# Reading a Greasy Groove: Designing a Binder for an SLC12A Transporter Domain

## The surface to cover

The target is the SLC12A transporter C-terminal domain-containing protein from Arthropoda, possibly just one domain of it. Its binding site poses a mixed chemical problem. Much of it is nonpolar: Phe15, Met31, Leu34, Phe38, Leu102 and Val118 all want greasy partners. Yet stretches of its backbone also offer hydrogen bonds, and positive charges such as Arg13, Arg39 and Arg151 sit close by. A binder has to satisfy all three.

Target: MCTKRNWSSCKLRVFALANKRDELELEHRNMASLLAKFRIDYTDLQVVPDITAKPQESTQRFFDSLIADFRTEDKANTSDSVYVSDAELLAIKDKTNRHLRLRELLLEHSSEANMVVVTLPIPRKNIVSAPLYLAWLELLTKDMPPILLVRGNQTSVLTFYS

The starting binder is a minibinder of 85 residues. Its third strand pairs with two stretches of target backbone, around Phe15 and Val117, while its third helix lies across nonpolar side chains.

Starting binder: RRRRRRRNTVLIIVDGDSPEEYEYPLLRARLSNSDSPILLIARTADGAAIRRVLDLFGDDRFQRIIEFMRAVSPFYENLIIEIQQ

A model of the two together, with the target as the first chain:
Amino acid sequence: MCTKRNWSSCKLRVFALANKRDELELEHRNMASLLAKFRIDYTDLQVVPDITAKPQESTQRFFDSLIADFRTEDKANTSDSVYVSDAELLAIKDKTNRHLRLRELLLEHSSEANMVVVTLPIPRKNIVSAPLYLAWLELLTKDMPPILLVRGNQTSVLTFYS
Amino acid sequence: RRRRRRRNTVLIIVDGDSPEEYEYPLLRARLSNSDSPILLIARTADGAAIRRVLDLFGDDRFQRIIEFMRAVSPFYENLIIEIQQ
């Protein structure tokens, strides 16, 4: 069973996906500064320019299988439904591809980790259907080591960390 | 048991406005079709529940990692911290 003494000797590696390839050095410096401000002792920090990379076919097929039972041709009722339309998939394709790539990076770099902490995606209300959002969560969690998905906001941070 | 796939424990910490109306139908739909356990353990109005989870790990270093992720995640949606022994 996991115990707290395991954490005192653990090594931390930090990965961030860059949005822009030509800002990698700046993003690295900014992240390093934030990590230092929070006194996070890490052994590695990488900013990876994966926004332009195409997901592997096997990753795409896994995603297709996650949503297959929830596909629909009815475009009129997709925003709050338990179905995913072709129009929705097209409209949000870039964000889906980012989750596919994030899954590939997790499997490549972190499959042997004791734990992984990852940003919880929270789409704006009515932009992503239920099956699509859960498929994104499954991409981040299936076949992974123990994983913690975290998302905060400014109000909760001030209250929690005071 | 079930050796075909590794089982994952997923812990979710969410601050701020609760996605409850949005996430509960999503979680129910997904759990009916997934063999991965998902545990939703944090809500914006229950700081005691969040502290209880953090106390289970009982480590100042782990608590700083979570504090960091909560503070920066609104601005860094694609951030991974890997923890290895």
């Amino acid at each position: 069973m996991c115990t707290k003494r395991n954490w005192s000797s653990c090594k931390l590696r930090v990965f961030a996906l860059a949005n822009k390839r030509d800002e990698l050095e700046l993003e690295h410096r900014n992240m390093a500064s934030l990590l230092a401000k929070f006194r996070i002792d890490y052994t590695d920090l990488q900013v990876v320019p994966d926004i332009t990379a195409k997901p592997q076919e096997s990753t795409q097929r896994f995603f297709d299988s996650l949503i297959a039972d929830f596909r629909t041709e009815d475009k009129a009722n997709t925003s709050d439904s338990v179905y995913v339309s072709d129009a929705e998939l097209l409209a949000i394709k870039d964000k889906t591809n980012r989750h596919l790539r994030l899954r590939e990076l997790l499997l490549e770099h972190s499959s042997e980790a004791n734990m992984v902490v990852v940003t919880l995606p929270i789409p704006r209300k009515n932009i992503v259907s239920a099956p699509l959002y859960l498929a994104w969560l499954e991409l981040l969690t299936k076949d992974m080591p123990p994983i913690l998905l975290v998302r905060g906001n400014q109000t909760s941070v001030l209250t929690f960390y005071s | 048991r079930r050796r075909r796939r590794r089982r994952n424990t997923v812990l979710i910490i969410v601050d701020g406005d609760s996605p409850e109306e949005y996430e509960y139908p999503l979680l129910r739909a997904r759990l009916s079709n997934s063999d991965s356990p998902i545990l939703l353990i944090a809500r914006t109005a229950d700081g005691a529940a969040i502290r209880r989870v953090l106390d289970l790990f009982g480590d100042d270093r782990f608590q700083r990692i979570i504090e960091f992720m909560r503070a920066v995640s609104p601005f860094y949606e694609n951030l991974i911290i890997e923890i290895q022994q």

Every structure and every binding outcome here comes from a prediction model, not from an experiment; whether any of these designs really binds is unknown.

## The third helix and nearby loops

The first step combines I13A, D17S and E77H. Versus the working design, here still the starting binder, this variant is probably an equally good binder, so it is not carried forward. Binder residues 13 and 17 have no steady target contact before or after. Glu77, in the loop before strand 3, only grazes target Lys95 and Thr119, while His77 rests on Pro121. The tie plausibly reflects how little these side chains contribute.

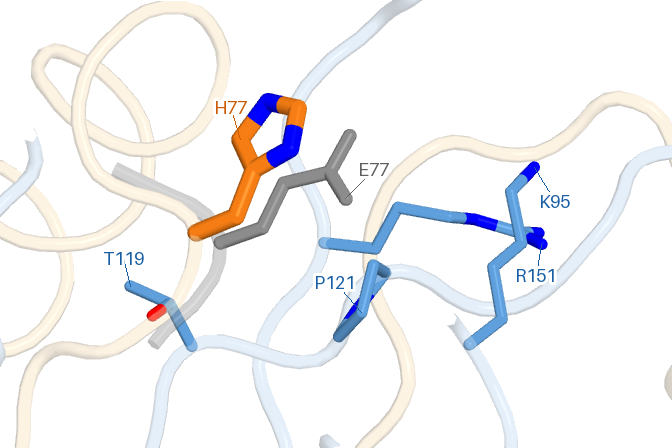
Close-up of E77H, with the old side chain gray, the new one orange and target residues Lys95, Thr119, Pro121 and Arg151 blue. Dashes in these pictures mark polar contacts in a single prediction; a bond that most other predictions lack is treated as absent in the text.

The next step brings I13Y, R61S and M69R. The binder with these mutations is predicted to be a weaker hit than the working design, which stays unchanged. Tyr13 still touches nothing steadily. On helix 3, Arg61's side chain hydrogen-bonds to the backbone of target Trp7, Cys10 and Asp41; Ser61 keeps only a contact with Trp7. Met69 lies against Val117, Val118, Thr119 and Val150. Arg69 gains a hydrogen bond to Thr119 but brings charge to a largely nonpolar patch. The pose shifts too. Losing Arg61's hydrogen bonds may explain the drop, though the mutations cannot be separated.

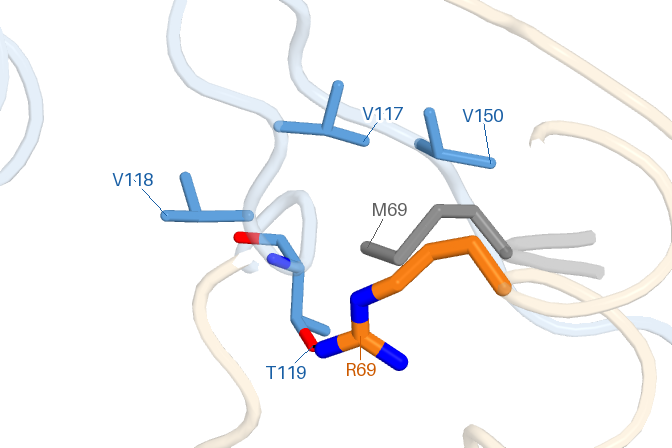
Close-up of M69R with target residues Val117, Val118, Thr119 and Val150.

## The first helix

Y24L comes alone. In this variant, recognition of the target is predicted to equal that of the working design, and Tyr24 stays. Tyr24 has no steady partner, whereas Leu24 reaches target Leu134. Leu40 also gains backbone pairing with Leu149. One more nonpolar contact here is apparently too small a change to matter.

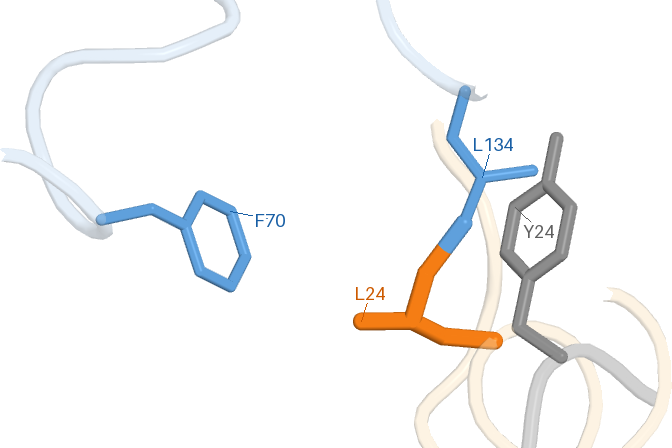
Close-up of Y24L with target residues Phe70 and Leu134, the old binder laid onto the new pose.

## The third helix meets the third strand

Now F68Q, L79V and I81S arrive together. Their combined effect on binding is predicted to be strongly detrimental, and none is kept. In the working design, Phe68 sits among target Met31, Leu34, Leu35, Phe38 and Ile40. Leu79 packs against Ala16 and Met31 and pairs with Thr119; Ile81 packs against Val14 and pairs with Val117. The model cannot settle on a reliable pose for the variant, so there are no new contacts to compare. Putting polar Gln and Ser where nonpolar side chains sat is a likely cause, but the blame cannot be divided.

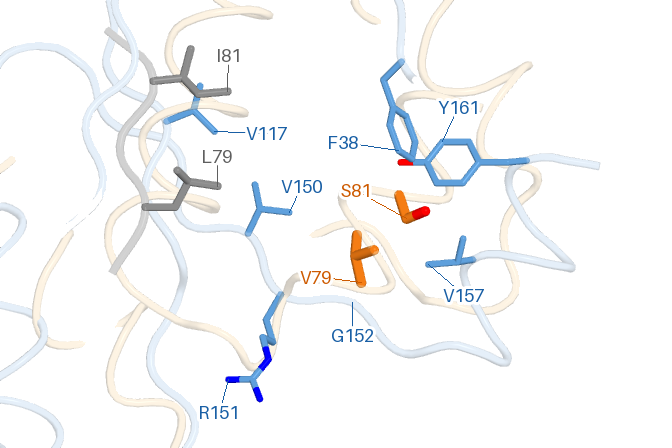
Close-up of L79V and I81S with target residues Phe38, Val117, Arg151 and Val157 among those drawn, the variant laid onto the earlier design's pose.

The following step joins R64K, F68E and Q84E. Together they are predicted to make the binder bind the target far worse, so the working design stands. Arg64's side chain hydrogen-bonds to the backbone of target Arg39, and Gln84 pairs with Lys11 through its backbone while touching Ala113. Again the variant has no dependable pose. A negative charge at position 68, amid nonpolar residues, is a reasonable suspect, but not an isolated one.

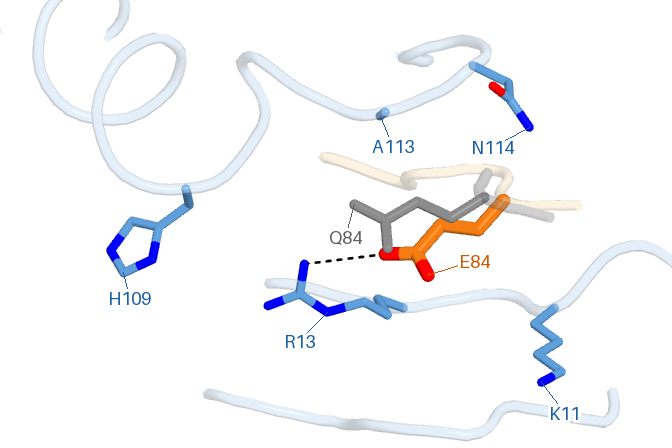
Close-up of Q84E with target residues Lys11, Arg13, His109, Ala113 and Asn114.

E67L is a single mutation. Against the working design, it likely loses on binding, and by a wide margin; Glu67 remains. That is surprising, because Glu67 merely brushes target Phe38, and leucine might seem welcome beside it. The predicted pose falls apart instead, and the contacts do not say why.

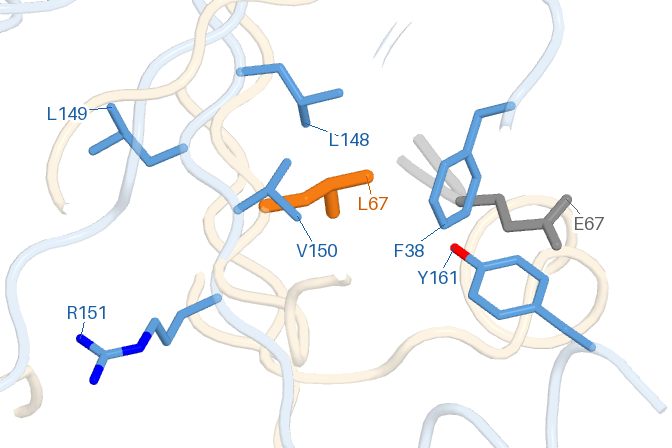
Close-up of E67L with target residues Phe38, Leu148, Val150 and Arg151 among those drawn, the variant laid onto the earlier design's pose.

I80F changes the middle of strand 3. Versus the working design, this variant is probably the stronger binder, and I80F is carried forward. Ile80 pairs with the backbone of target Phe15 and packs against Phe15, Leu102, Leu106 and Val118. Phe80 keeps all of that and adds Leu105, even as the pose shifts and Glu82 loses its contact with Phe15. The larger aromatic side chain probably fills this nonpolar pocket better.

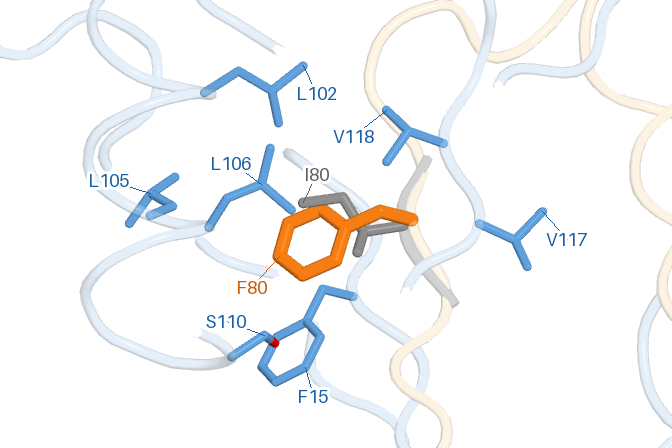
Close-up of I80F with target residues Phe15, Leu102, Leu105, Leu106, Ser110, Val117 and Val118.

## The first strand and the ends of helix 3

With Phe80 in place, L11Y is tried. The binder with L11Y is predicted to be a comparable hit to the working design, and Leu11 stays. Both residues pair with the backbone of target Ile147 and Leu149 and pack on Leu148; Tyr11 also touches Met115. The preserved pairing may be why so little changes.

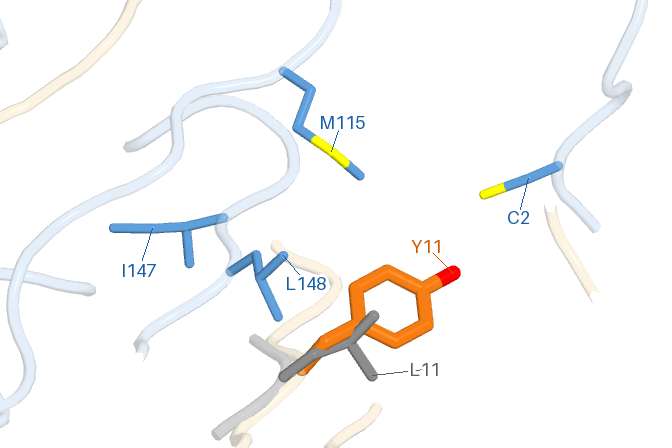
Close-up of L11Y with target residues Cys2, Met115, Ile147 and Leu148.

A45N, D59A and R70A come next. In this variant, recognition of the target is predicted to improve on the working design, and all three are carried forward. Residue 45 has no steady contact either way. Asp59 packs against target Trp7, and Ala59 gives that up. Arg70 packs on Val150, while Ala70 only skims it and its neighbors. The pose shifts, and the backbones of Leu31 and Asp35 gain hydrogen bonds to Arg151 and Asn153. Removing a positive charge near Arg151 may help, but the three mutations share the credit.

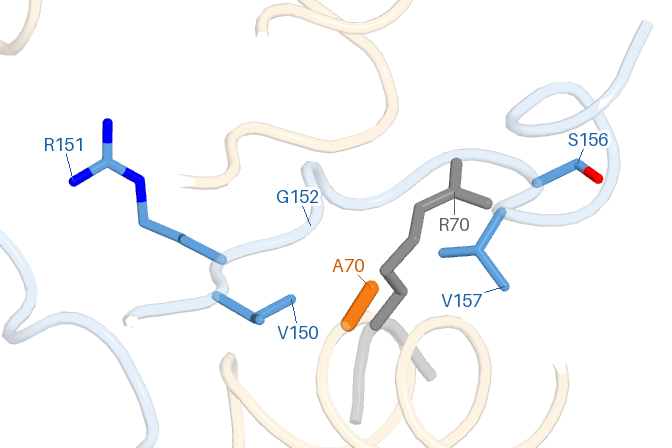
Close-up of R70A with target residues Val150, Arg151, Gly152, Ser156 and Val157.

## The second strand

L40P tests strand 2. Its effect on binding is predicted to be detrimental, so Leu40 stays. Leu40 packs on target Leu148 and Val150; Pro40 has no steady contact. The pose shifts, and helix 1 loses contacts with Leu134 and Ala130. Proline generally suits a strand poorly, which is the likely problem.

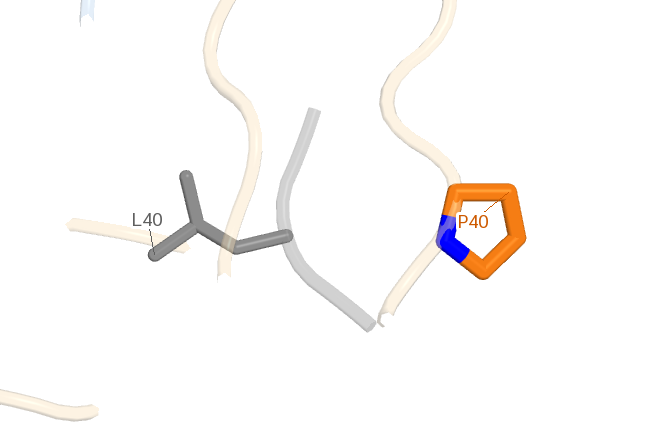
Close-up of L40P, the old binder laid onto the new pose, with no target residue close enough to be drawn.

## The third strand and the first helix

L31I, F80I and Q85R are combined. They are predicted to make the binder bind the target no differently, and the working design keeps Leu31, Phe80 and Gln85. Ile31 retains Leu31's contact with target Tyr133 and adds Pro123. Ile80 gives up Leu105 and Val116, while Arg85 keeps the backbone hydrogen bond to Asn114. Gains elsewhere, such as Arg64 against Arg39, may offset the loss at position 80.

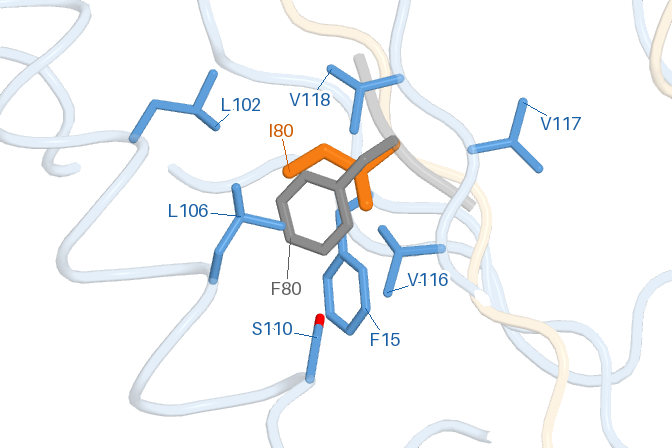
Close-up of F80I with target residues Phe15, Leu102, Leu106, Ser110, Val116, Val117 and Val118.

Q84N follows alone. Against the working design, it likely ties on binding, and Gln84 is retained for now. Either residue pairs with target Lys11 through its backbone, and Asn84 also packs on Ala113. Since the side chains are similar amides and the pairing survives, a tie is unsurprising.

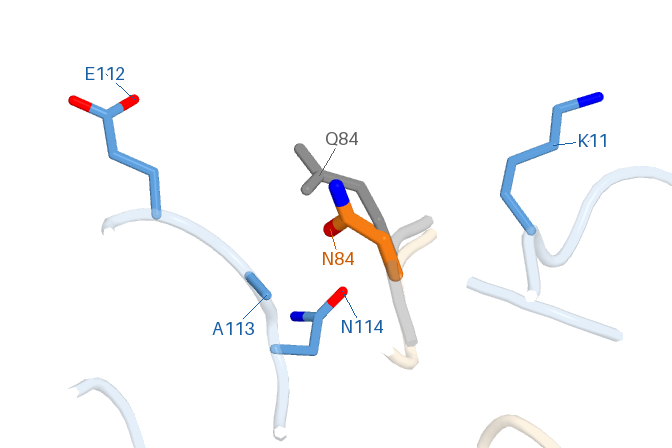
Close-up of Q84N, tested alone, with target residues Lys11, Glu112, Ala113 and Asn114.

Q84N then returns with E23R and R30V. Versus the working design, this variant is probably the stronger binder, and all three mutations are carried forward. Glu23 and Arg30, on helix 1, have no steady partners. Arg23 lies against target Phe70 and Leu134, and Val30 meets Pro123. Nearby, Leu27 gains Ala130 and Tyr133. Because Q84N alone is neutral, the gain plausibly comes from the new helix 1 contacts, though E23R and R30V are not separated.

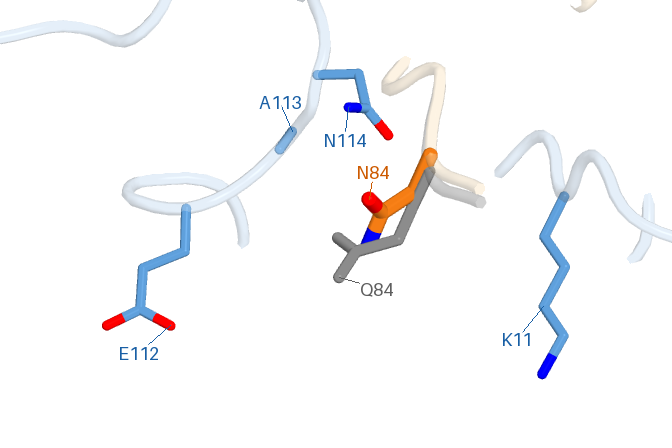
Close-up of Q84N, tested with E23R and R30V, with target residues Lys11, Glu112, Ala113 and Asn114.

## The second strand and its neighbors

L31I, I41V and P74G form the next step. The binder with these mutations is predicted to be a comparable hit to the working design, and none is adopted. Ile31 loses Leu31's contact with target Pro123, and Gly74 nearly loses Pro74's contact with Gln154. Val41 keeps its packing on Leu120 and its backbone pairing with Leu149. That intact pairing may help hold the variant level.

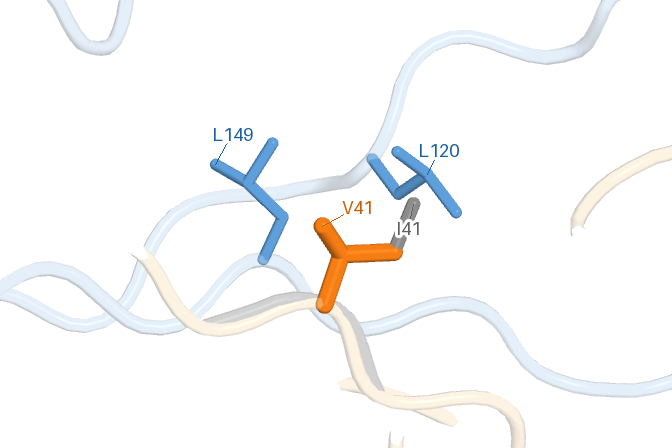
Close-up of I41V with target residues Leu120 and Leu149.

L40P is tried again, now on the improved background. Its effect on binding is predicted to be strongly detrimental, and Leu40 stays. Leu40's contact with target Val150 disappears, the pose shifts, and Arg23 trades Leu134 for a salt bridge with Glu138. Proline's poor fit in a strand remains the likeliest reason.

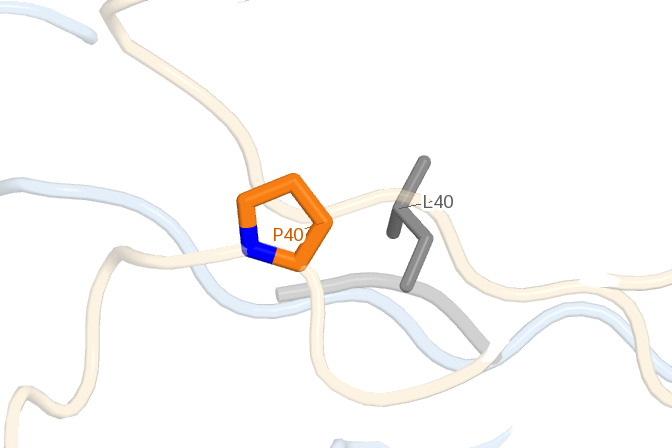
Close-up of L40P on the later background, the old binder laid onto the new pose, with no target residue close enough to be drawn.

## The final design

The best design overall carries E23R, R30V, A45N, D59A, R70A, I80F and Q84N. It is predicted to bind far better than the starting binder.

Final binder: RRRRRRRNTVLIIVDGDSPEEYRYPLLRAVLSNSDSPILLIARTNDGAAIRRVLDLFGADRFQRIIEFMAAVSPFYENLFIEINQ

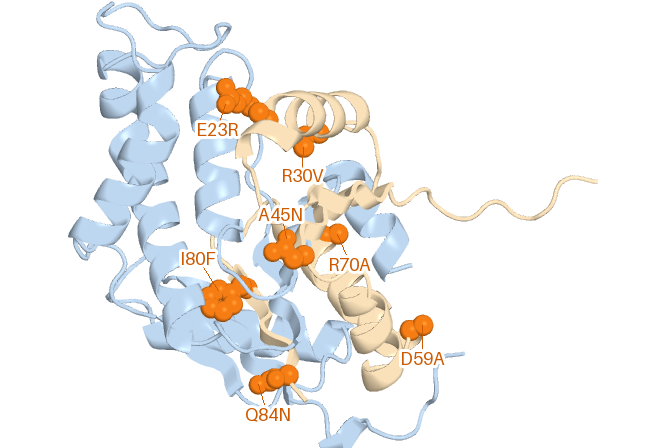
The whole final complex, with the target pale blue, the binder pale orange and the side chains that differ from the start shown as orange spheres.

## What this target wants from a binder

The predictions favor a nonpolar core on the binder's third strand and third helix. Position 80 suits a large hydrophobic side chain: Phe beats Ile when tested alone, though a return to Ile among other mutations costs nothing. Position 68 probably needs its Phe, since both steps that make it polar or charged collapse, each with other changes present. Met69 and Arg61 also look worth keeping, with the same caution.

Strand 2 needs Leu40 and should avoid proline there, the clearest repeated lesson. Position 41 appears to accept Ile or Val. At position 84 the backbone does the main work, so Gln and Asn serve equally. Glu67 should stay, even though its contacts do not explain why.

On helix 1, the predictions favor side chains that reach the target's nonpolar patches, as Arg23 and Val30 do together, although Y24L shows that a new contact is not always a gain. Above all, they advise against placing polar or charged groups in the greasy center, or disturbing the strands that pair with the target's backbone.